User: The target is a TF-B3 domain-containing protein from Malvaceae.

Target sequence: MENSGARNKKIKAEHDDINDPWCIKKKLCQSDISGGLSRLLLGSDCVESHILPFWNDDQIAKIKEGLPVTVLDCNTMTEHEMVFKKWNNGANVLMKNWVNDFVKRRELKLGDEIGLFWDNHCSIFKFAVLDQAAS

Starting binder: MREELKKILIALYEVIVTMGGKYKVAKENGLVEQGKEIKKKAENGESVNAKEFVEDVKRMFKEKGEKMDKSFKEELFAIASKYEELKAEEQ

Here is the predicted structure of the unmutated complex.
């Protein structure tokens, strides 16, 4: 008799239509689009729940100075080098090349919804535009 | 004042305007007008104390009993801290 693995495959297939890997979702705010800041602001709850649990002590020790990270844009299949930083005030940001590599390149605008998650097996962030604001 | 600092203050003003459309406390207690003053100072090349301003905004919401979304608190704090960091680097 087949073990429970066949049943698990069936259950997975039935739920894959609603499966959503984008555990971090953000509607872009004005400061994310503004060229003056050149960063994506990530909520502390999102970072604590969906990013920090995967990082080791060395990675966590570097976030104050800036942790180099790769971000894969899953819509365009392009890799972009960025920096994850926790500012002294506790703000979590994804910065370096944000405006040029994402806002300008993808023509992101106020209210667009993006998805982000840390893929621990690949050790990269994955990014997608999930919904575009009404034009 | 550097153009970068001016742009950050304009971004702060724009967030304040967004809050004025969402929160009665912000619209009814002069927050948008305070944001306009920040915009005027930025256009005139004048600096502000952005940390103090954000603390005043948080106090206003607390005193009036309207809860500000965590995302706005985080955005305001991030903008103000970045502004003050860059301002200090000019010295």
């Amino acid at each position: 008799m087949e073990n429970s693995g066949a049943r698990n495959k069936k259950i997975k297939a039935e739920h894959d239509d609603i499966n959503d890997p984008w555990c971090i979702k953000k509607k872009l705010c004005q400061s994310d689009i503004s060229g003056g800041l050149s960063r994506l602001l990530l909520g502390s709850d999102c970072v604590e729940s969906h990013i920090l649990p995967f990082w080791n002590d060395d990675q966590i020790a570097k976030i104050k100075e800036g942790l180099p990270v790769t971000v894969l844009d899953c819509n365009t299949m392009t890799e972009h080098e960025m920096v994850f930083k926790k500012w002294n005030n506790g703000a979590n940001v994804l910065m370096k090349n944000w405006v040029n590599d994402f806002v300008k390149r993808r023509e992101l605008k106020l209210g667009d919804e993006i998805g982000l998650f840390w893929d621990n097996h690949c050790s990269i962030f994955k990014f997608a535009v999930l919904d575009q604001a009404a034009s | 004042m550097r153009e970068e600092l001016k742009k950050i203050l304009i971004a702060l003003y724009e967030v304040i305007v967004t809050m004025g459309g969402k929160y009665k406390v912000a619209k009814e207690n002069g927050l948008v007008e305070q944001g306009k003053e920040i915009k005027k100072k930025a256009e005139n090349g004048e600096s502000v104390n952005a940390k103090e301003f954000v603390e005043d905004v948080k106090r206003m919401f607390k005193e009036k009993g309207e809860k500000m979304d965590k995302s706005f608190k985080e955005e305001l704090f991030a903008i103000a801290s970045k502004y003050e960091e860059l301002k200090a680097e000019e010295q």

Model: All structures and binding changes here are computed predictions, not laboratory measurements.

User: The binder's Lys7, in helix 1, rests against the target's Gly36. What happens on changing lysine 7 to histidine?

Model: The predicted effect is positive, making this the best design so far. His7 only grazes the target's Ser34 and Gly36. Elsewhere, the binder's Glu75 gains salt bridges to the target's Lys26 and Arg39, though it nears the like-charged Asp32 and loses some contact with Ser31. The benefit may therefore be indirect.

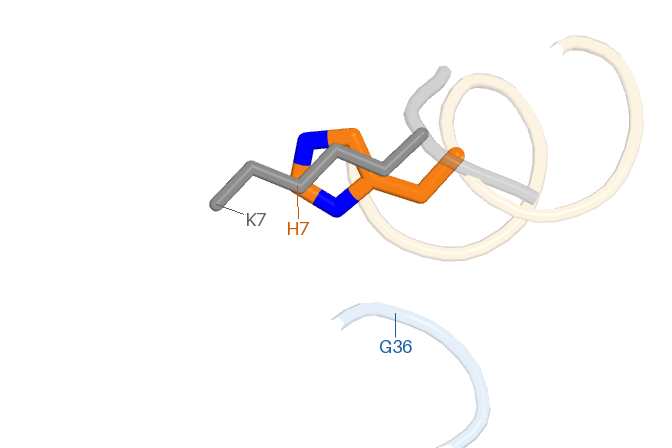
Lysine 7 to histidine near Gly36, with the old side chain gray, the new one orange and target residues blue. Each close-up shows one of several predicted models, with close polar atoms joined by dashes; the text counts only contacts that most of the models share.

User: In binder helix 5, Ala78 sits against the target's Leu41. What about alanine 78 to serine?

Model: This is expected to reduce affinity, so Ala78 stays. Serine makes only glancing contact with the target's Arg39, Leu41, Asn89 and Ala91. A polar hydroxyl probably suits the greasy leucine less well than a plain methyl group does.

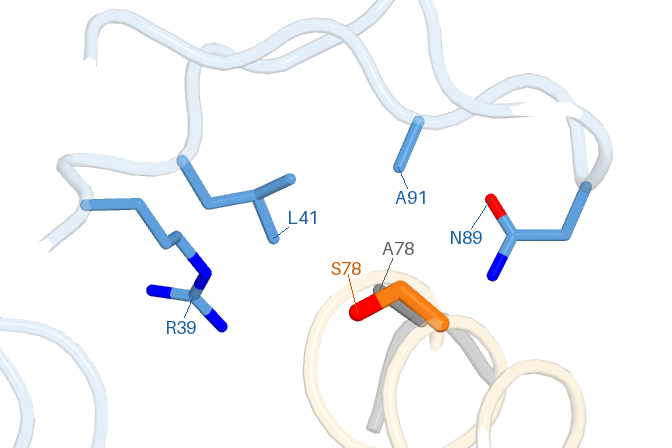
Alanine 78 to serine, with the target's Arg39, Leu41, Asn89 and Ala91.

User: Further along, the binder's Ser81 touches the target's Asn89, and Lys82 lies against its Trp87. Suppose we change serine 81 to alanine and lysine 82 to phenylalanine?

Model: The predicted effect is strongly negative, and both are dropped. The variant has no reliable binding pose. Losing a hydroxyl could matter, as could replacing a flexible, charged chain with a rigid ring, but the two cannot be separated.

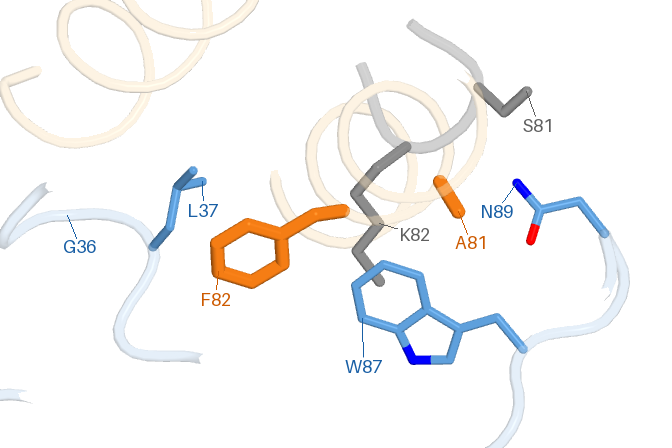
Serine 81 to alanine and lysine 82 to phenylalanine, near the target's Leu37, Trp87 and Asn89.

User: What about histidine 7 to phenylalanine with lysine 82 to asparagine? The old residues brush the target's Ser34 and Gly36 and lean on its Trp87, respectively.

Model: Affinity is expected to fall sharply, so neither is kept. The binder cannot be placed with confidence. Asparagine may be too short to cover the tryptophan as lysine does, although the phenylalanine could equally be responsible.

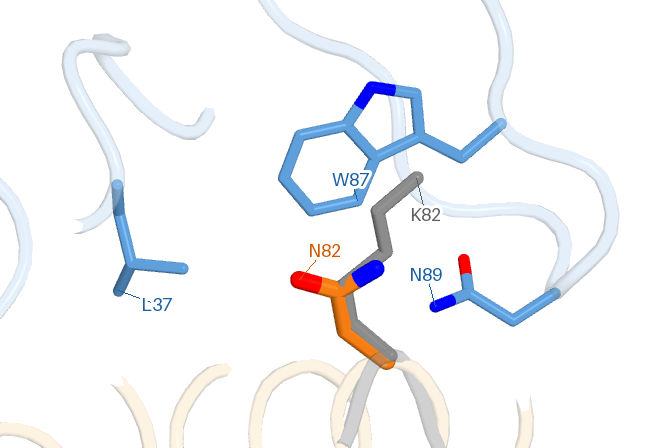
Lysine 82 to asparagine, laid onto the earlier design's pose, with the target's Leu37, Trp87 and Asn89.

User: Thr18, in binder helix 1, just reaches the target's Leu110. How does threonine 18 to leucine fare?

Model: Its predicted effect is negative, and Thr18 remains. Leu18 does pack against Leu110, and the binder's Glu75 regains contact with the target's Ser31. However, Glu75 loses its salt bridge to the target's Lys26, and the binder's Lys70 no longer packs against the target's Asp45. The local gain seems to cost more elsewhere.

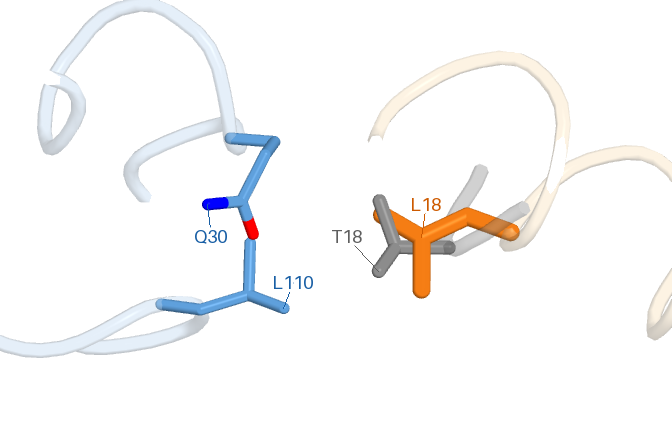
Threonine 18 to leucine, with the target's Gln30 and Leu110.

User: The binder's Val15 lightly touches the target's Cys29 and Ser31. What does valine 15 to aspartate do?

Model: The mutation is expected to reduce affinity, and this variant is set aside. Asp15 skims the target's Cys29 and Gln30 without hydrogen bonding. In this pose, its charge probably pays for approaching the interface without finding a partner.

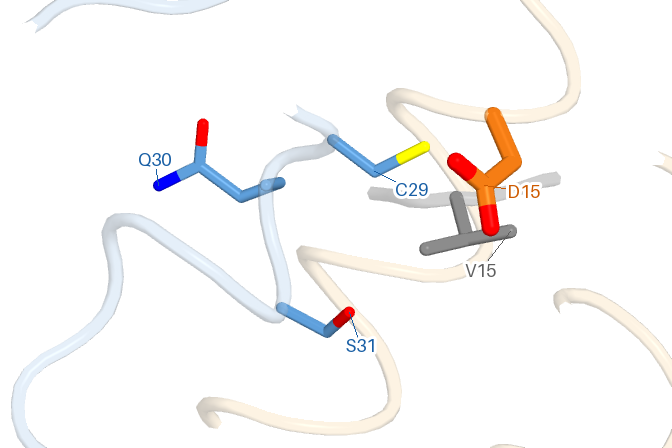
Valine 15 to aspartate, with the target's Cys29, Gln30 and Ser31.

User: And alanine 11 to serine, where the binder's alanine nestles against the target's Ser31?

Model: Here the predicted effect is negative, so alanine is retained. No dependable pose emerges to explain it, but a snug spot may favor a methyl group over a hydroxyl that needs a bonding partner.

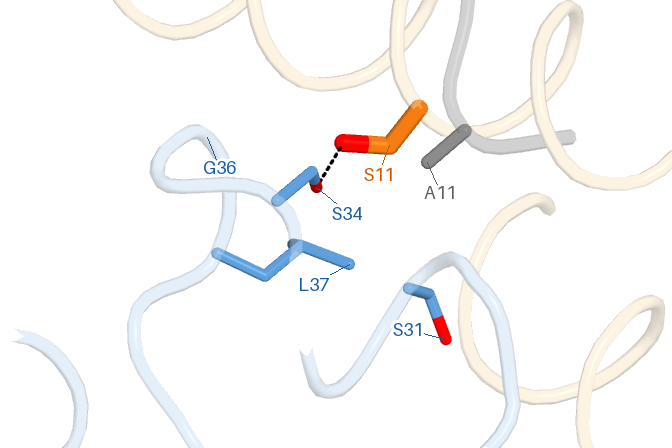
Alanine 11 to serine, with the target's Ser31, Ser34, Gly36 and Leu37.

User: The binder's Glu75 pairs with the target's Lys26 and Arg39, hydrogen bonds to Ser31 and touches Cys29 and Leu41, while Val15 grazes Cys29 and Ser31. What about valine 15 to leucine with glutamate 75 to aspartate?

Model: A large reduction in affinity is expected, and the pair is discarded. The arrangement of the complex becomes uncertain. Aspartate keeps the charge but may fall short of glutamate's partners, or the bigger leucine may crowd the interface.

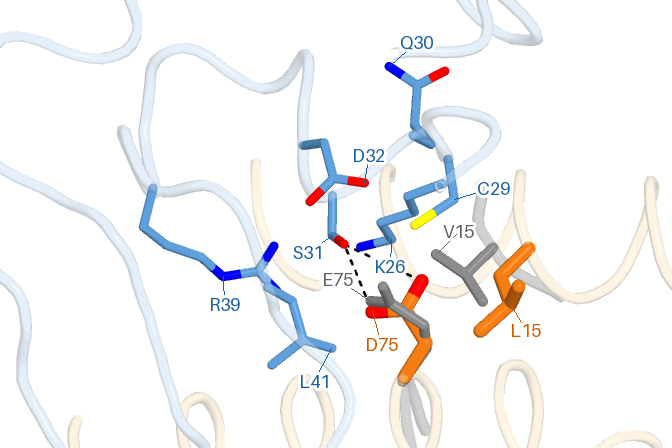
Valine 15 to leucine and glutamate 75 to aspartate, near the target's Lys26, Cys29, Ser31 and Arg39.

User: The binder's Glu14 hydrogen bonds to the target's Gln30, and His7 brushes its Ser34 and Gly36. How about histidine 7 to tyrosine with glutamate 14 to glutamine?

Model: The predicted effect is very negative, so neither carries forward. There is no trustworthy pose to inspect. Both variants with a larger ring at position 7 fare poorly, but each carries another mutation, so the ring is only a suspect.

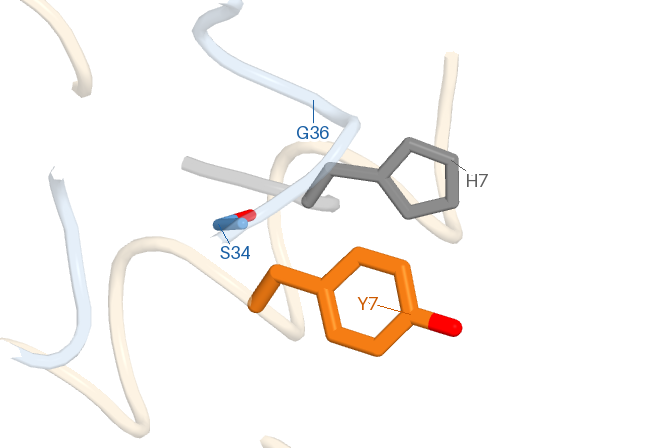
Histidine 7 to tyrosine, with the target's Ser34 and Gly36.

User: What about glutamate 75 to arginine alone, at the binder position that bridges the target's Lys26 and Arg39?

Model: That is expected to reduce affinity greatly, and Glu75 stays. The variant finds no convincing placement. Reversing the charge would remove those salt bridges and set a bulky positive group beside positive target residues, which likely outweighs any attraction to the target's Asp32.

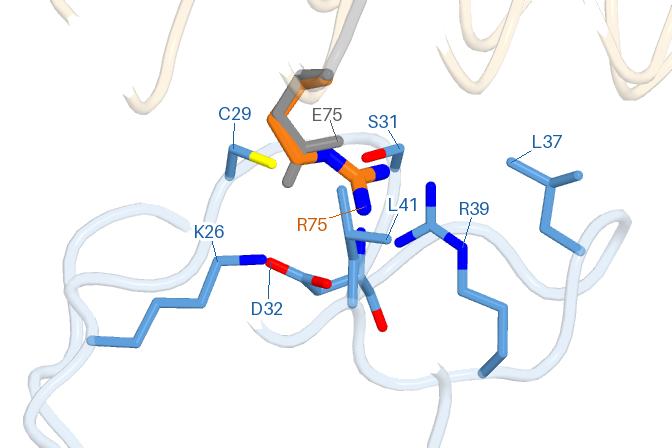
Glutamate 75 to arginine, laid onto the earlier design's pose, with the target's Lys26, Asp32 and Arg39.

User: The binder's His7 lightly contacts the target's Ser34 and Gly36, as Val15 does its Cys29 and Ser31. What happens with histidine 7 to glutamate plus valine 15 to aspartate?

Model: Together they are expected to enhance affinity greatly, and this becomes the best design so far. Glu7 packs on the target's Gly36 and hydrogen bonds to its backbone. Asp15 now rests on the target's Cys29 and hydrogen bonds to the backbone of Gln30 and Ser31, and to Ser31's side chain.

Asp15 alone has a negative predicted effect, so context matters. Glu7 may seat the helix where the aspartate can reach its partners, though Glu7 is not tested without Asp15.

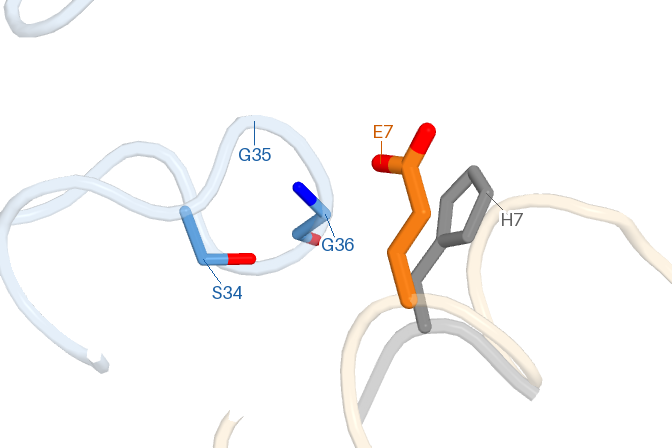
Histidine 7 to glutamate, with the target's Ser34, Gly35 and Gly36.

User: In that design, the binder's Ile8 covers the target's Gly36 and Leu37. What about isoleucine 8 to threonine?

Model: The predicted effect is strongly negative, so Ile8 is kept. Threonine hardly reaches Leu37, the binder's Glu4 loses contact with Gly36, and Glu7 loses its hydrogen bond there. The binder's Ala11 shifts from the target's Ser31 to Leu37, and Glu85 gains a hydrogen bond to the target's Asn88. Isoleucine's hydrophobic bulk probably holds helix 1 in position against this loop.

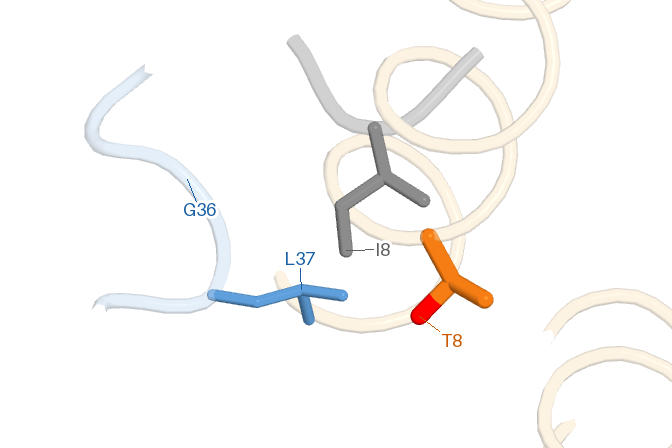
Isoleucine 8 to threonine, with the target's Gly36 and Leu37.

User: The binder's Met19 lies against the target's Cys29. How does methionine 19 to isoleucine compare?

Model: Expected affinity drops steeply, and methionine remains. The modelled pose is too uncertain to give contacts. Both residues are hydrophobic, so shape may matter: methionine is long and flexible, whereas isoleucine branches close to the backbone.

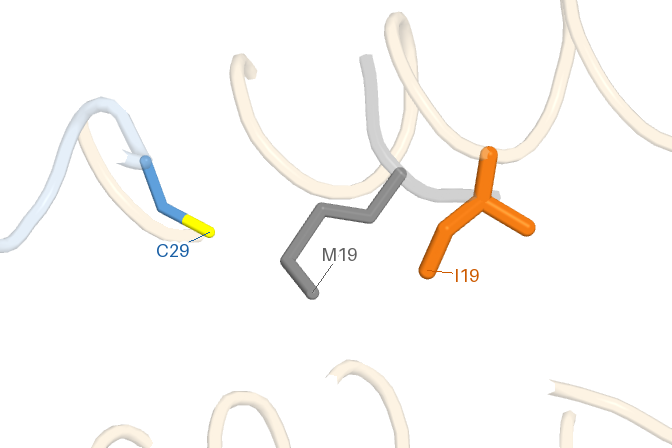
Methionine 19 to isoleucine, with the target's Cys29.

User: Glu85, in binder helix 5, only skims the target's Asn88. What does glutamate 85 to tyrosine do?

Model: It has a large negative predicted effect and is not adopted. No reliable pose is found, and the faint original contact does not explain so big a loss.

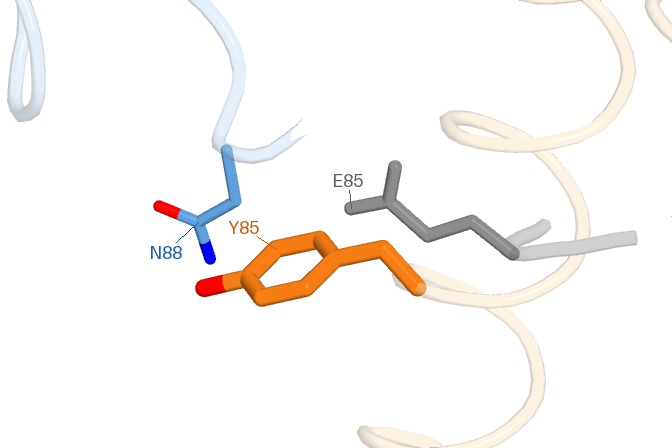
Glutamate 85 to tyrosine, with the target's Asn88.

User: Consider glutamate 75 to glutamine with lysine 82 to tyrosine. The binder's Glu75 still bridges the target's Lys26 and Arg39, and Lys82 now touches its Leu37 and Trp87.

Model: This variant is expected to reduce affinity substantially, so both original residues stay. Gln75 hydrogen bonds to the target's Lys26 and Ser31 and still touches Cys29 and Leu41, but cannot form salt bridges. Tyr82 keeps lysine's neighbors, while the binder's Glu4 leaves the target's Gly36. The missing negative charge is a plausible cause, though the tyrosine may contribute.

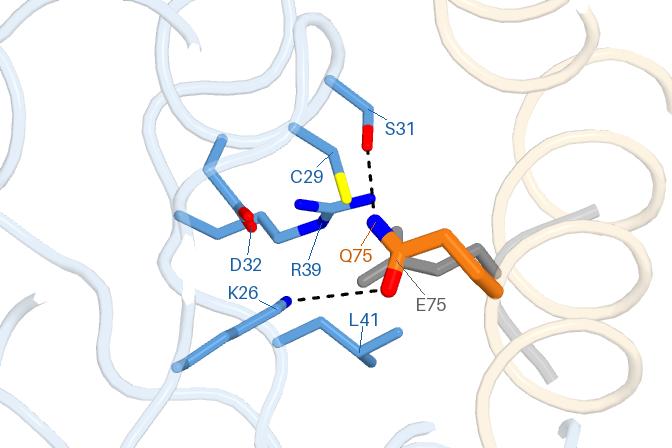
Glutamate 75 to glutamine, with the target's Lys26, Ser31, Arg39 and Leu41.

User: What about methionine 19 to tyrosine and serine 81 to aspartate, where the binder touches the target's Cys29 and Asn89, respectively?

Model: The predicted effect is heavily negative, and neither is retained. Both new residues keep those contacts, and Tyr19 adds a hydrogen bond to the backbone of the target's Lys27. Yet the binder's Glu7 stops packing on the target's Gly36, and Phe77 leaves the target's Asn89. Either mutation might be disturbing the wider fit.

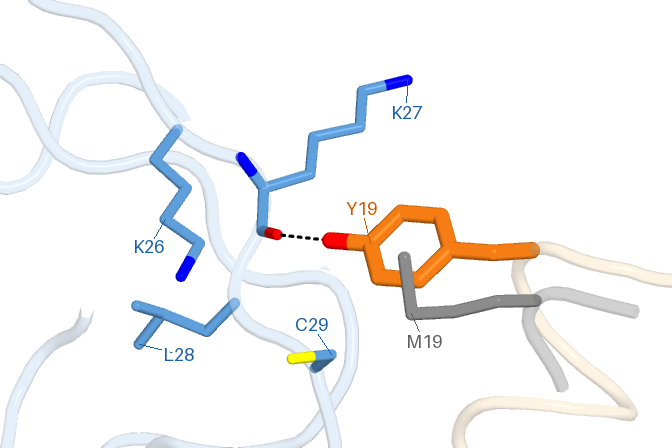
Methionine 19 to tyrosine, with the target's Lys26, Lys27, Leu28 and Cys29.

User: The binder's own Gly35, in helix 3, and Asp56, in helix 4, make no lasting contact with the target. What about glycine 35 to alanine with aspartate 56 to lysine?

Model: The pair is expected to enhance affinity, and both are kept. Neither new residue steadily touches the target, so contacts do not explain the gain. Alanine favors helices more than glycine and lysine alters the surface charge, but neither can be credited separately.

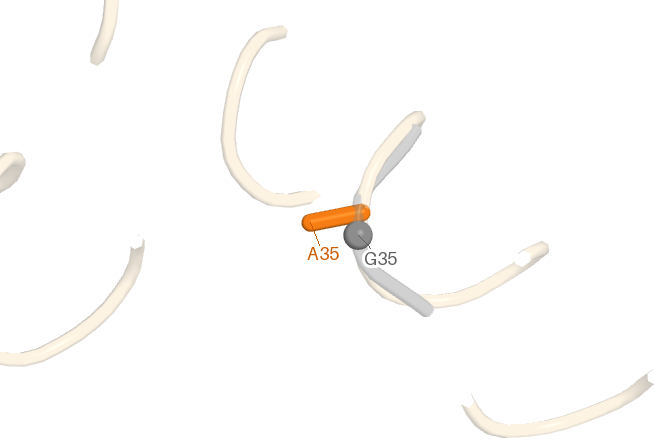
Glycine 35 to alanine, with no target residue close enough to be drawn.

User: Which design is best overall?

Model: That last variant, which has a confidently modelled interface and is expected to enhance affinity greatly over the start. It carries lysine 7 to glutamate, valine 15 to aspartate, glycine 35 to alanine and aspartate 56 to lysine.

Its sequence is: MREELKEILIALYEDIVTMGGKYKVAKENGLVEQAKEIKKKAENGESVNAKEFVEKVKRMFKEKGEKMDKSFKEELFAIASKYEELKAEEQ

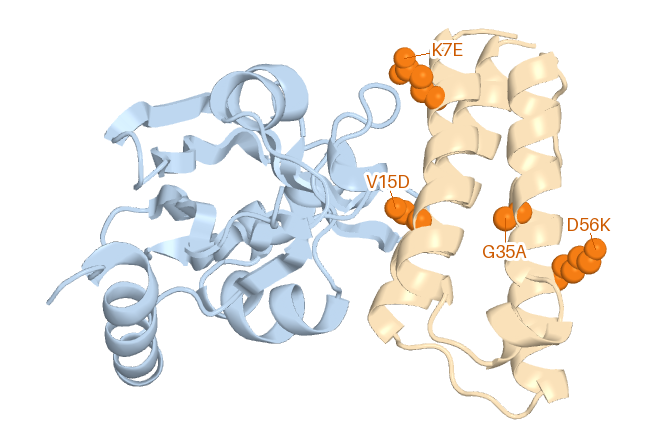
The whole final complex, target pale blue and binder pale orange, with side chains that differ from the start as orange spheres.

User: What does this target want from a binder?

Model: The predictions favor an interface carried by binder helices 1 and 5. On helix 1, they favor Glu7 and Asp15 together, hydrogen bonding to the target's backbone at Gly36 and at Gln30 and Ser31. Nonpolar side chains complete that face: bulky Ile8 on the target's Leu37, small Ala11 on Ser31 and flexible Met19 on Cys29.

On helix 5, they favor a long, negative side chain at position 75 to reach the target's Lys26 and Arg39, and a small nonpolar one at 78 against its Leu41. Ser81 by the target's Asn89 and Lys82 on its Trp87 look worth keeping, though they are only changed within double mutations. The binder's Lys70 and Glu74 also contact the target's Asp45 and Ser44, but are untested.

The predictions argue against a positive charge at binder position 75, hydroxyls at 8, 11 or 78, isoleucine at 19, tyrosine at 85 and an aspartate at 15 that lacks partners. They also disfavor gaining a local contact, as Leu18 does, while loosening the rest of the interface.